Biochemist: What is the target, and where is its site?

Structural biologist: It is a Sel1 repeat family protein from Alphaproteobacteria, possibly a single domain, and the site is mostly helical. All structures and binding effects here are computed, not measured.

Biochemist: The target sequence is MSDNYDEGKAAYDARDYETAFTILKPLAEQGHAEAQYNLGIMYEFGQGIEQDSKEAAKWFYMAAEQGFVKAQYNLGAMYGNGEGVEKDSKEAAQWILMAAEQRHTDAQYKLGLIYGLCEDL

The starting binder, a nanobody, is QVQLQESGGGLVQAGGSLRLSCAASGSDFIFEEVTWYRQAPGKQREWVATMFLYGLTFYASSVEGRFTLSRDNAKNTVYLQMNSLKPEDTAVYYCNLDVHNTDYWGQGTQVTVSS

Predicted complex (target, then binder):
């Protein structure tokens, strides 16, 4: 199965964090941005693993480098607060700006999701 | 399963205040990205405000300085405090919650601001 991400996400959504971690970690190590983001969340909140903000920032960093908007915002905020990383306002601003610039190009995508849910043609 | 319920809407005089709530039911969940939208009759739905996981917030220019997002993790609730309300703020307000790349929507709450 070439796309295990859906299985990992389904396990996470069902709160089966052990299964989710087992599936998502190899995907994240292979460069899957959504899996990297998900591992970041799991480490930040101790879901199935010991809470570790440094590890969370590492996984958010890898997803952020691939342009994952939420990871860029999270990483920027973490640098701004000194959470999981040494506080660095310049680094924070750079990540937040990158995410904000992408936000304009993602607007159609967000609207597409709203359109499908609202069924307003 | 996550269920969202908006509340706090109603009729208010211009210059007044309302606090909208977006409450998630059924479990602990993580507010990764929370967005409020609004839609006035005959108009396109417009973005109002967004809050991200670590508290980073953004507001539409039309509401900046008047509206404030906040959250109460103990209650699994996000709030939109709306001050100095104007007739132009009249709309149905919708809460959108992004949890692990799945979007959840509430049913909307009506806000009516009379002049």
């Amino acid at each position: 199965m070439s796309d295990n991400y859906d299985e990992g996400k389904a396990a996470y959504d069902a709160r089966d964090y052990e299964t989710a971690f087992t599936i998502l970690k190899p995907l994240a190590e292979q460069g899957h941005a959504e899996a990297q983001y998900n591992l970041g969340i799991m480490y930040e909140f101790g879901q199935g693993i010991e809470q570790d903000s440094k590890e969370a920032a590492k996984w958010f960093y890898m997803a952020a480098e691939q342009g994952f908007v939420k990871a860029q915002y999270n990483l920027g905020a973490m640098y701004g607060n000194g959470e999981g990383v040494e506080k660095d306002s310049k680094e924070a601003a750079q990540w937040i700006l990158m995410a904000a610039e992408q936000r304009h190009t993602d607007a159609q995508y967000k609207l597409g999701l709203i359109y499908g849910l609202c069924e307003d043609l | 399963q996550v269920q969202l319920q908006e509340s706090g809407g109603g009729l208010v005089q211009a210059g007044g205040s309302l606090r909208l709530s977006c409450a998630a039911s059924g479990s602990d969940f993580i507010f990764e990205e929370v967005t409020w939208y609004r839609q006035a009759p005959g108009k396109q739905r417009e973005w109002v405000a967004t809050m991200f996981l670590y508290g980073l917030t953004f507001y539409a220019s039309s509401v900046e300085g008047r509206f404030t997002l906040s959250r109460d993790n103990a209650k699994n609730t996000v709030y939109l405090q709306m001050n100095s309300l104007k007739p132009e703020d009249t709309a149905v307000y919708y809460c959108n919650l992004d949890v692990h790349n799945t979007d959840y929507w509430g049913q909307g709450t009506q806000v009516t601001v009379s002049s």

Numbering runs sequentially along each chain. Does p.Ser27Ala/p.Ile30Val, in the binder's CDR1, help or hurt?

Structural biologist: Ser27 grazes target Arg15, and Ile30 rests on target Phe45. The prediction is neither, so the starting design remains the incumbent. Val30 keeps Phe45 and adds target Ile41, suggesting a smaller branched side chain suffices.

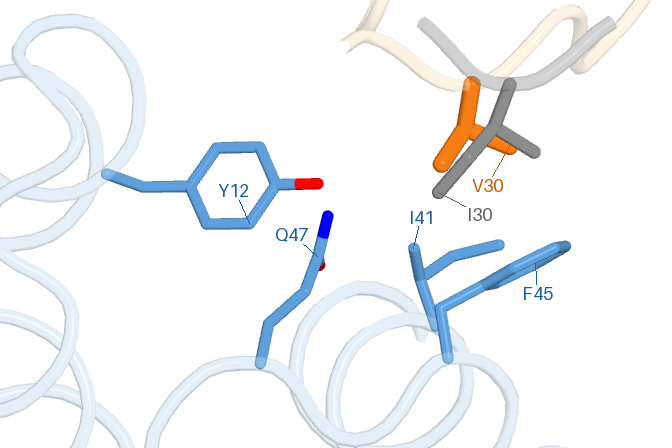
The p.Ile30Val site, with the old side chain gray, the new one orange, and target residues, including Ile41 and Phe45, blue. Dashes in these pictures mark polar contacts in a single prediction; some don't hold up in repeat predictions, and the text doesn't count them.

Biochemist: Does p.Glu32Asp/p.His100Phe impair binding?

Structural biologist: Glu32 in CDR1 contacts target Tyr37, Ile41 and Lys70; His100 in CDR3 meets target Tyr12 and Asn38. No, predicted binding improves, and both mutations carry forward. Asp32 retains Tyr37 and Lys70, while Phe100 adds target Lys9, Leu24 and Met42. Fuller hydrophobic packing may explain it, though neither mutation is isolated.

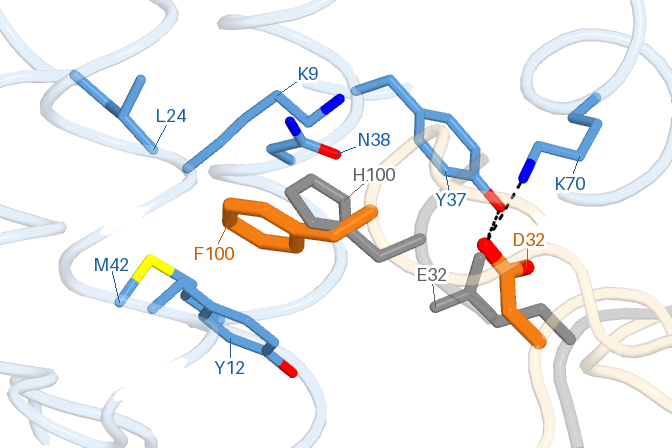
The p.Glu32Asp/p.His100Phe sites beside target Tyr12, Leu24, Tyr37, Met42 and Lys70.

Biochemist: After p.Asp32Glu/p.Phe100Gly, does binding go down?

Structural biologist: Asp32 pairs with target Lys70, and Phe100 fills the patch around target Tyr12. Yes, predicted binding falls. Glu32 keeps the salt bridge, but Gly100 offers only a backbone hydrogen bond to Lys70, so lost packing is the likelier cause.

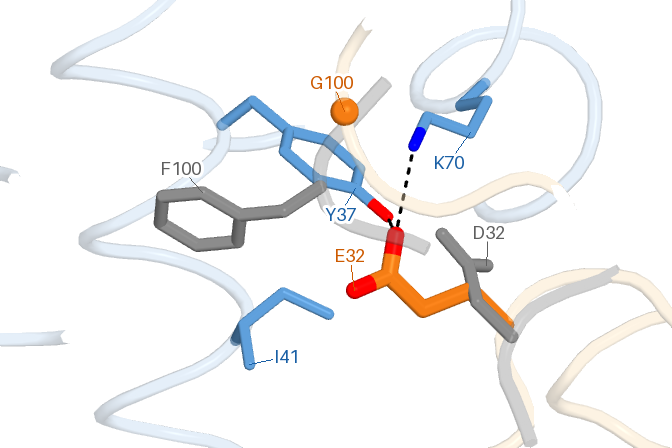
The p.Asp32Glu/p.Phe100Gly sites near target Tyr37, Ile41 and Lys70, with the old binder overlaid on the new pose.

Biochemist: How would you characterise p.Val34Ala?

Structural biologist: Val34, in CDR1, has no lasting target contact. The computed effect is favourable, and Ala34 joins the incumbent. It makes no steady contact either, although binder Tyr54 gains a backbone hydrogen bond with target Asn81. The benefit is presumably indirect.

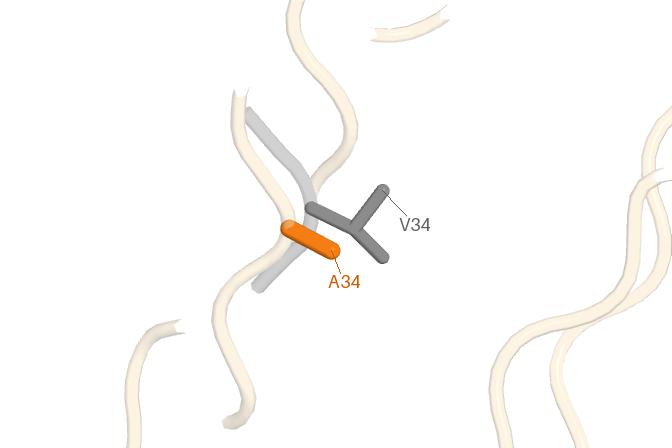
The p.Val34Ala site, with no target residue close enough to draw.

Biochemist: Would p.Asp98Glu be preferred over the incumbent?

Structural biologist: Asp98, in CDR3, forms a salt bridge with target Lys70. No, neither is predicted to bind better, so Asp98 stays. Glu98 preserves the bridge, suggesting either length of acid fits.

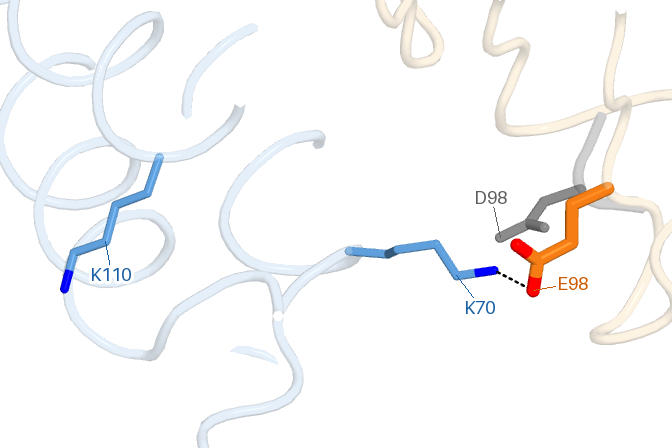
The p.Asp98Glu site near target Lys70 and Lys110.

Biochemist: Does p.Tyr54Trp/p.Leu56Tyr, in CDR2, help or hurt?

Structural biologist: Tyr54 hydrogen-bonds to target Glu44 and nestles among residues including Phe60 and Met78; Leu56 touches target Tyr73, Ala77 and Ile96. It hurts predicted binding badly. Trp54 loses that hydrogen bond, Phe60 and Met78, while Tyr56 trades Tyr73 for target Leu117. Either replacement may be too bulky.

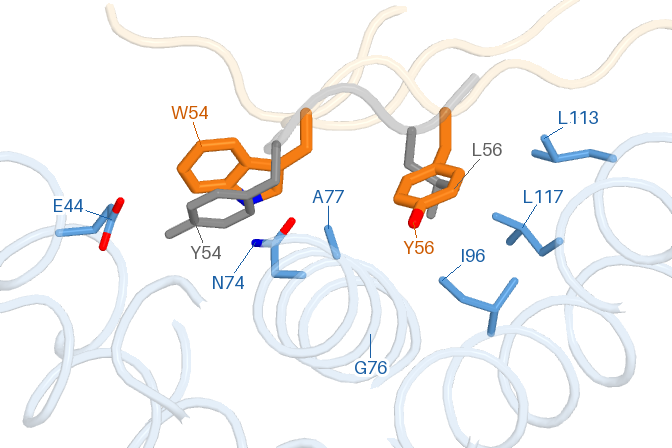
The p.Tyr54Trp/p.Leu56Tyr sites beside target Glu44, Ala77, Ile96 and Leu117.

Biochemist: Does p.Phe52Met/p.Leu53Tyr, also in CDR2, impair binding?

Structural biologist: Phe52 lies against target Tyr73, and Leu53 against target Phe45 and Asn74. Yes, modelled binding is severely impaired. Met52 still reaches Tyr73, but Tyr53 loses Asn74. Lost aromatic packing at 52 or crowding at 53 could be responsible.

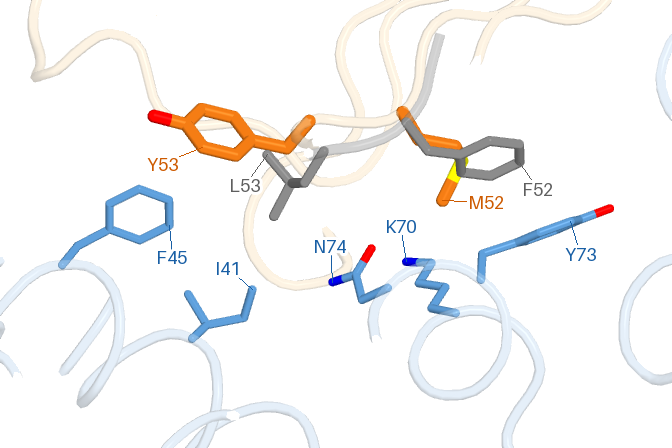
The p.Phe52Met/p.Leu53Tyr sites beside target Phe45, Tyr73 and Asn74.

Biochemist: With p.Gly26Gln/p.Asp32Thr, does binding drop?

Structural biologist: In CDR1, Gly26 has no steady partner, while Asp32 engages target Tyr37 and Lys70. No, predicted binding stays about level, and the incumbent stands. Gln26 brushes target Arg15. Thr32 gives up the salt bridge but keeps the Tyr37 hydrogen bond and touches target Ile41, which may compensate.

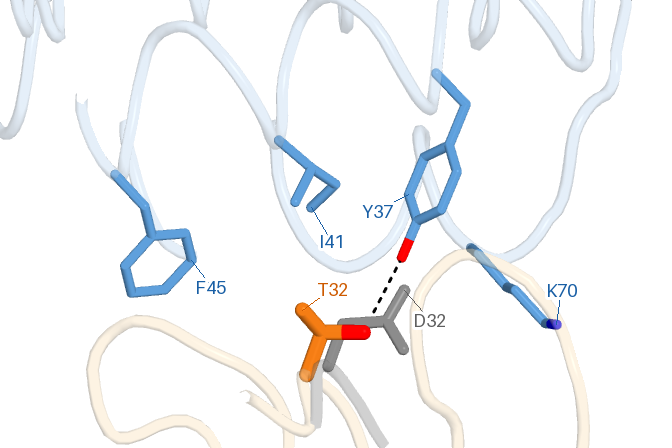
The p.Asp32Thr site near target Tyr37, Ile41 and Lys70.

Biochemist: What is the effect of p.Phe100Met?

Structural biologist: Phe100 contacts target Lys9, Tyr12, Leu24, Asn38 and Met42. The predicted effect is neutral, so Phe100 stays. Met100 exchanges Leu24 and Met42 for target Tyr37 and Ile41. Apparently a flexible hydrophobic chain can stand in for the ring.

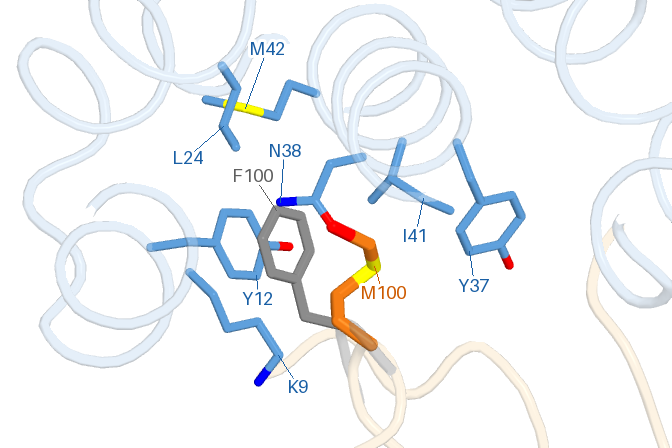
The p.Phe100Met site among target Tyr12, Leu24, Tyr37, Ile41 and Met42.

Biochemist: Would p.Ala34Val/p.Asp103Asn be preferable?

Structural biologist: Neither Ala34 nor CDR3's Asp103 steadily touches the target. No, the incumbent is predicted to bind better. The replacements also lack partners, so contacts explain little, but the result fits the earlier preference for Ala34.

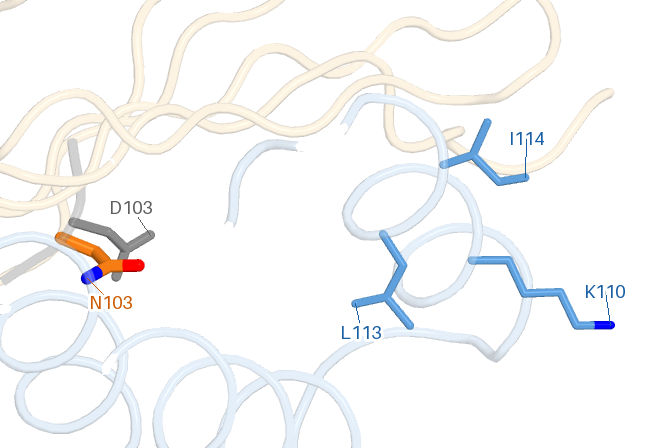
The p.Asp103Asn site near target Lys110, Leu113 and Ile114.

Biochemist: Does p.Tyr54Arg help or hurt?

Structural biologist: Tyr54 hydrogen-bonds to target Glu44, with Phe60, Met78 and Glu83 among its neighbours. The mutation is predicted to hurt. Arg54 forms salt bridges with both glutamates but loses Phe60. Charge pairing seemingly cannot replace a fitted ring in this partly hydrophobic pocket.

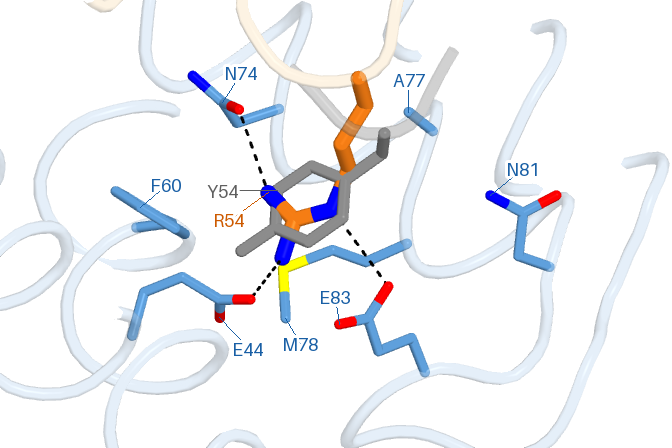
The p.Tyr54Arg site among target Glu44, Phe60, Met78 and Glu83.

Biochemist: Does p.Glu33Asp/p.Asp103Leu impair binding?

Structural biologist: Glu33, in CDR1, leans on target Lys70; Asp103 has no stable contact. Yes, predicted binding suffers. Asp33 keeps Lys70 and Leu103 finds no partner, while binder Leu53 loses target Asn74. Subtle loop rearrangement is possible, but the cause is unclear.

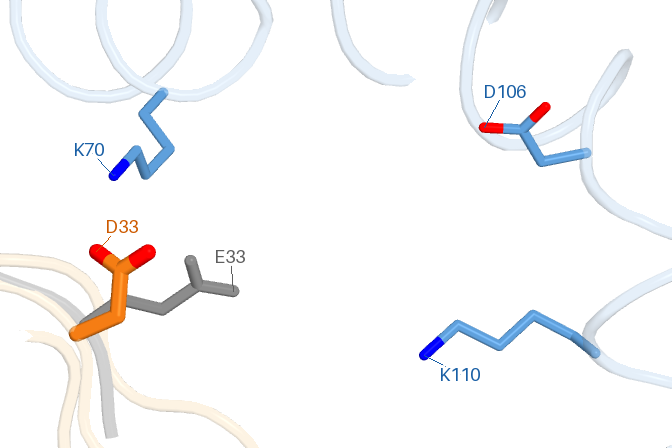
The p.Glu33Asp site near target Lys70, Asp106 and Lys110.

Biochemist: After p.Leu56Asp/p.Asn101Gly, does binding go down?

Structural biologist: Leu56 covers target Tyr73, Ala77 and Ile96; CDR3's Asn101 hydrogen-bonds to target Tyr5, Asn38 and Lys70. Yes, predicted binding falls steeply. Both replacements merely skim the target, and the binder shifts. Putting charge on a hydrophobic patch and removing hydrogen bonds could each be costly.

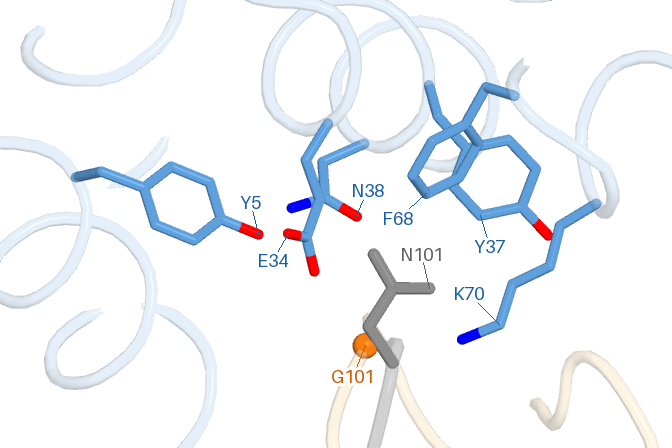
The p.Asn101Gly site near target Tyr5, Asn38 and Lys70.

Biochemist: How would you characterise p.Phe29Leu/p.Phe31Ile, in CDR1?

Structural biologist: Phe29 only grazes target Arg15, and Phe31 has no steady contact. The prediction is favourable, making this mutant the incumbent. The new side chains remain peripheral, but binder Ser27 and Asn101 gain backbone hydrogen bonds with target Arg15 and Lys9, respectively, and binder Ile30 reaches target Ile41. Perhaps the loops settle better.

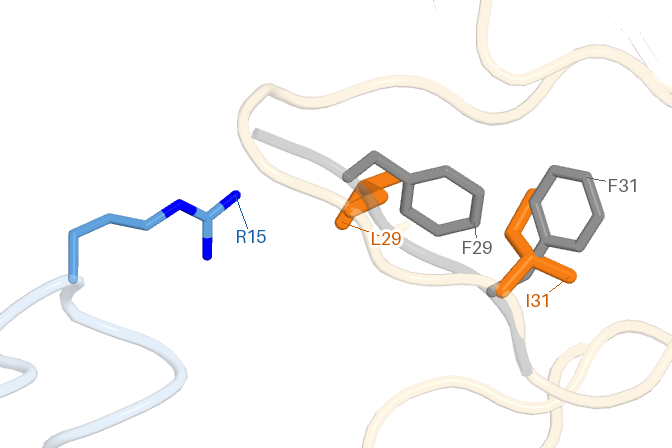
The p.Phe29Leu/p.Phe31Ile sites near target Arg15.

Biochemist: Would p.Ile30Phe be preferred over that incumbent?

Structural biologist: Ile30 sits against target Ile41 and Phe45. No, the incumbent is expected to bind better. Phe30 keeps Phe45 but swaps Ile41 for target Gln47, suggesting compact branched side chains fit this spot better.

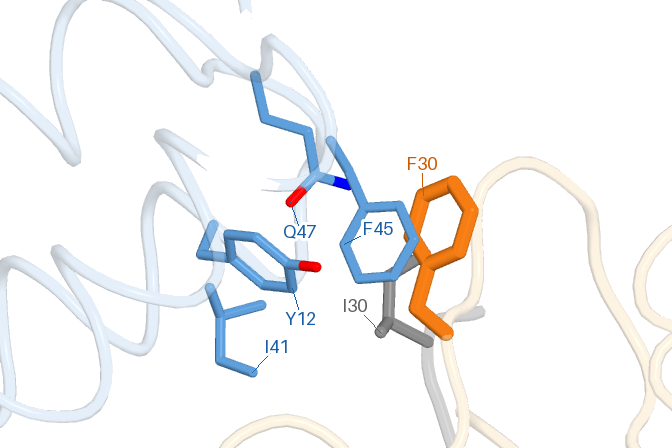
The p.Ile30Phe site beside target Ile41, Phe45 and Gln47.

Biochemist: Does p.Phe52Ile/p.Asn101His help or hurt?

Structural biologist: Phe52 meets target Tyr73; Asn101 hydrogen-bonds with target Tyr5, Lys9, Asn38 and Lys70. It hurts computed binding greatly. Ile52 still touches Tyr73, while His101 leans on target Glu34 and Phe68 and keeps only the Lys70 bond. Both the missing ring and the broken polar network may contribute.

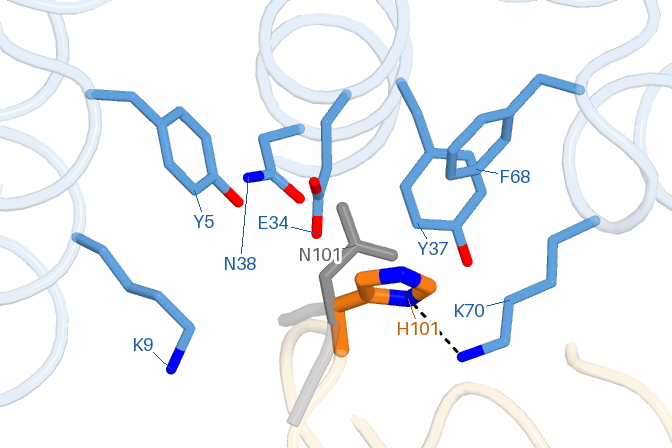
The p.Asn101His site among target Tyr5, Glu34, Asn38, Phe68 and Lys70.

Biochemist: Does p.Tyr59Asn/p.Phe100Tyr impair binding?

Structural biologist: CDR2's Tyr59 brushes target Gly112, and Phe100's partners include target Leu24, Ile41 and Met42. Yes, predicted binding is much weaker. The binder shifts, Asn59 has no steady contact, and Tyr100 leaves those hydrophobic partners. It hydrogen-bonds to target Tyr5 and Asn38, which binder Asn101 loses. The hydroxyl may compete for them, though the mutation at 59 could also matter.

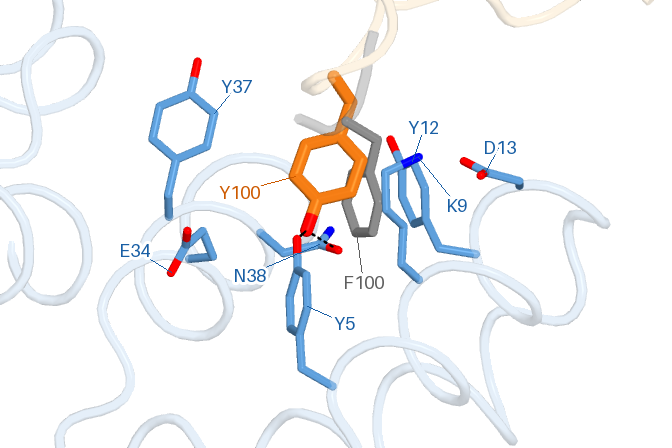
The p.Phe100Tyr site among target Tyr5, Tyr12, Tyr37 and Asn38.

Biochemist: Which design is best overall?

Structural biologist: The one carrying p.Phe29Leu/p.Phe31Ile/p.Glu32Asp/p.Val34Ala/p.His100Phe, predicted to bind far better than the start, with a confidently modelled interface. Its sequence is QVQLQESGGGLVQAGGSLRLSCAASGSDLIIDEATWYRQAPGKQREWVATMFLYGLTFYASSVEGRFTLSRDNAKNTVYLQMNSLKPEDTAVYYCNLDVFNTDYWGQGTQVTVSS

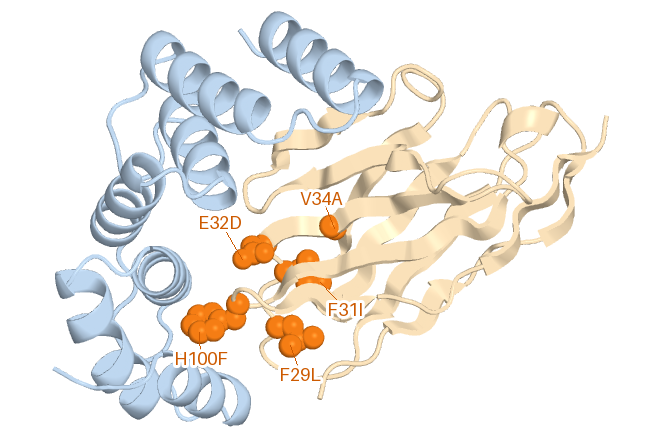
The whole final complex, with the target pale blue, the binder pale orange, and side chains differing from the start as orange spheres.

Biochemist: What does this target want from a binder?

Structural biologist: The predictions favour closely fitted hydrophobic packing bordered by hydrogen bonds. In CDR2, that means Phe52 against target Tyr73, leucines at 53 and 56, and Tyr54 spanning target Glu44 and Phe60. In CDR3, it means phenylalanine or methionine at 100, Asn101 for its polar network, and an acid at 98 facing target Lys70. In CDR1, they favour isoleucine or valine at 30, a short hydrogen-bonding residue at 32 for target Tyr37, and, away from the main contacts, Ala34 and the Leu29/Ile31 pair.

They disfavour phenylalanine at binder position 30 and arginine at 54. Paired mutations also caution against enlarging 53, 54 or 56, charging 56, replacing Phe52 or Asn101, and putting glycine or tyrosine at 100.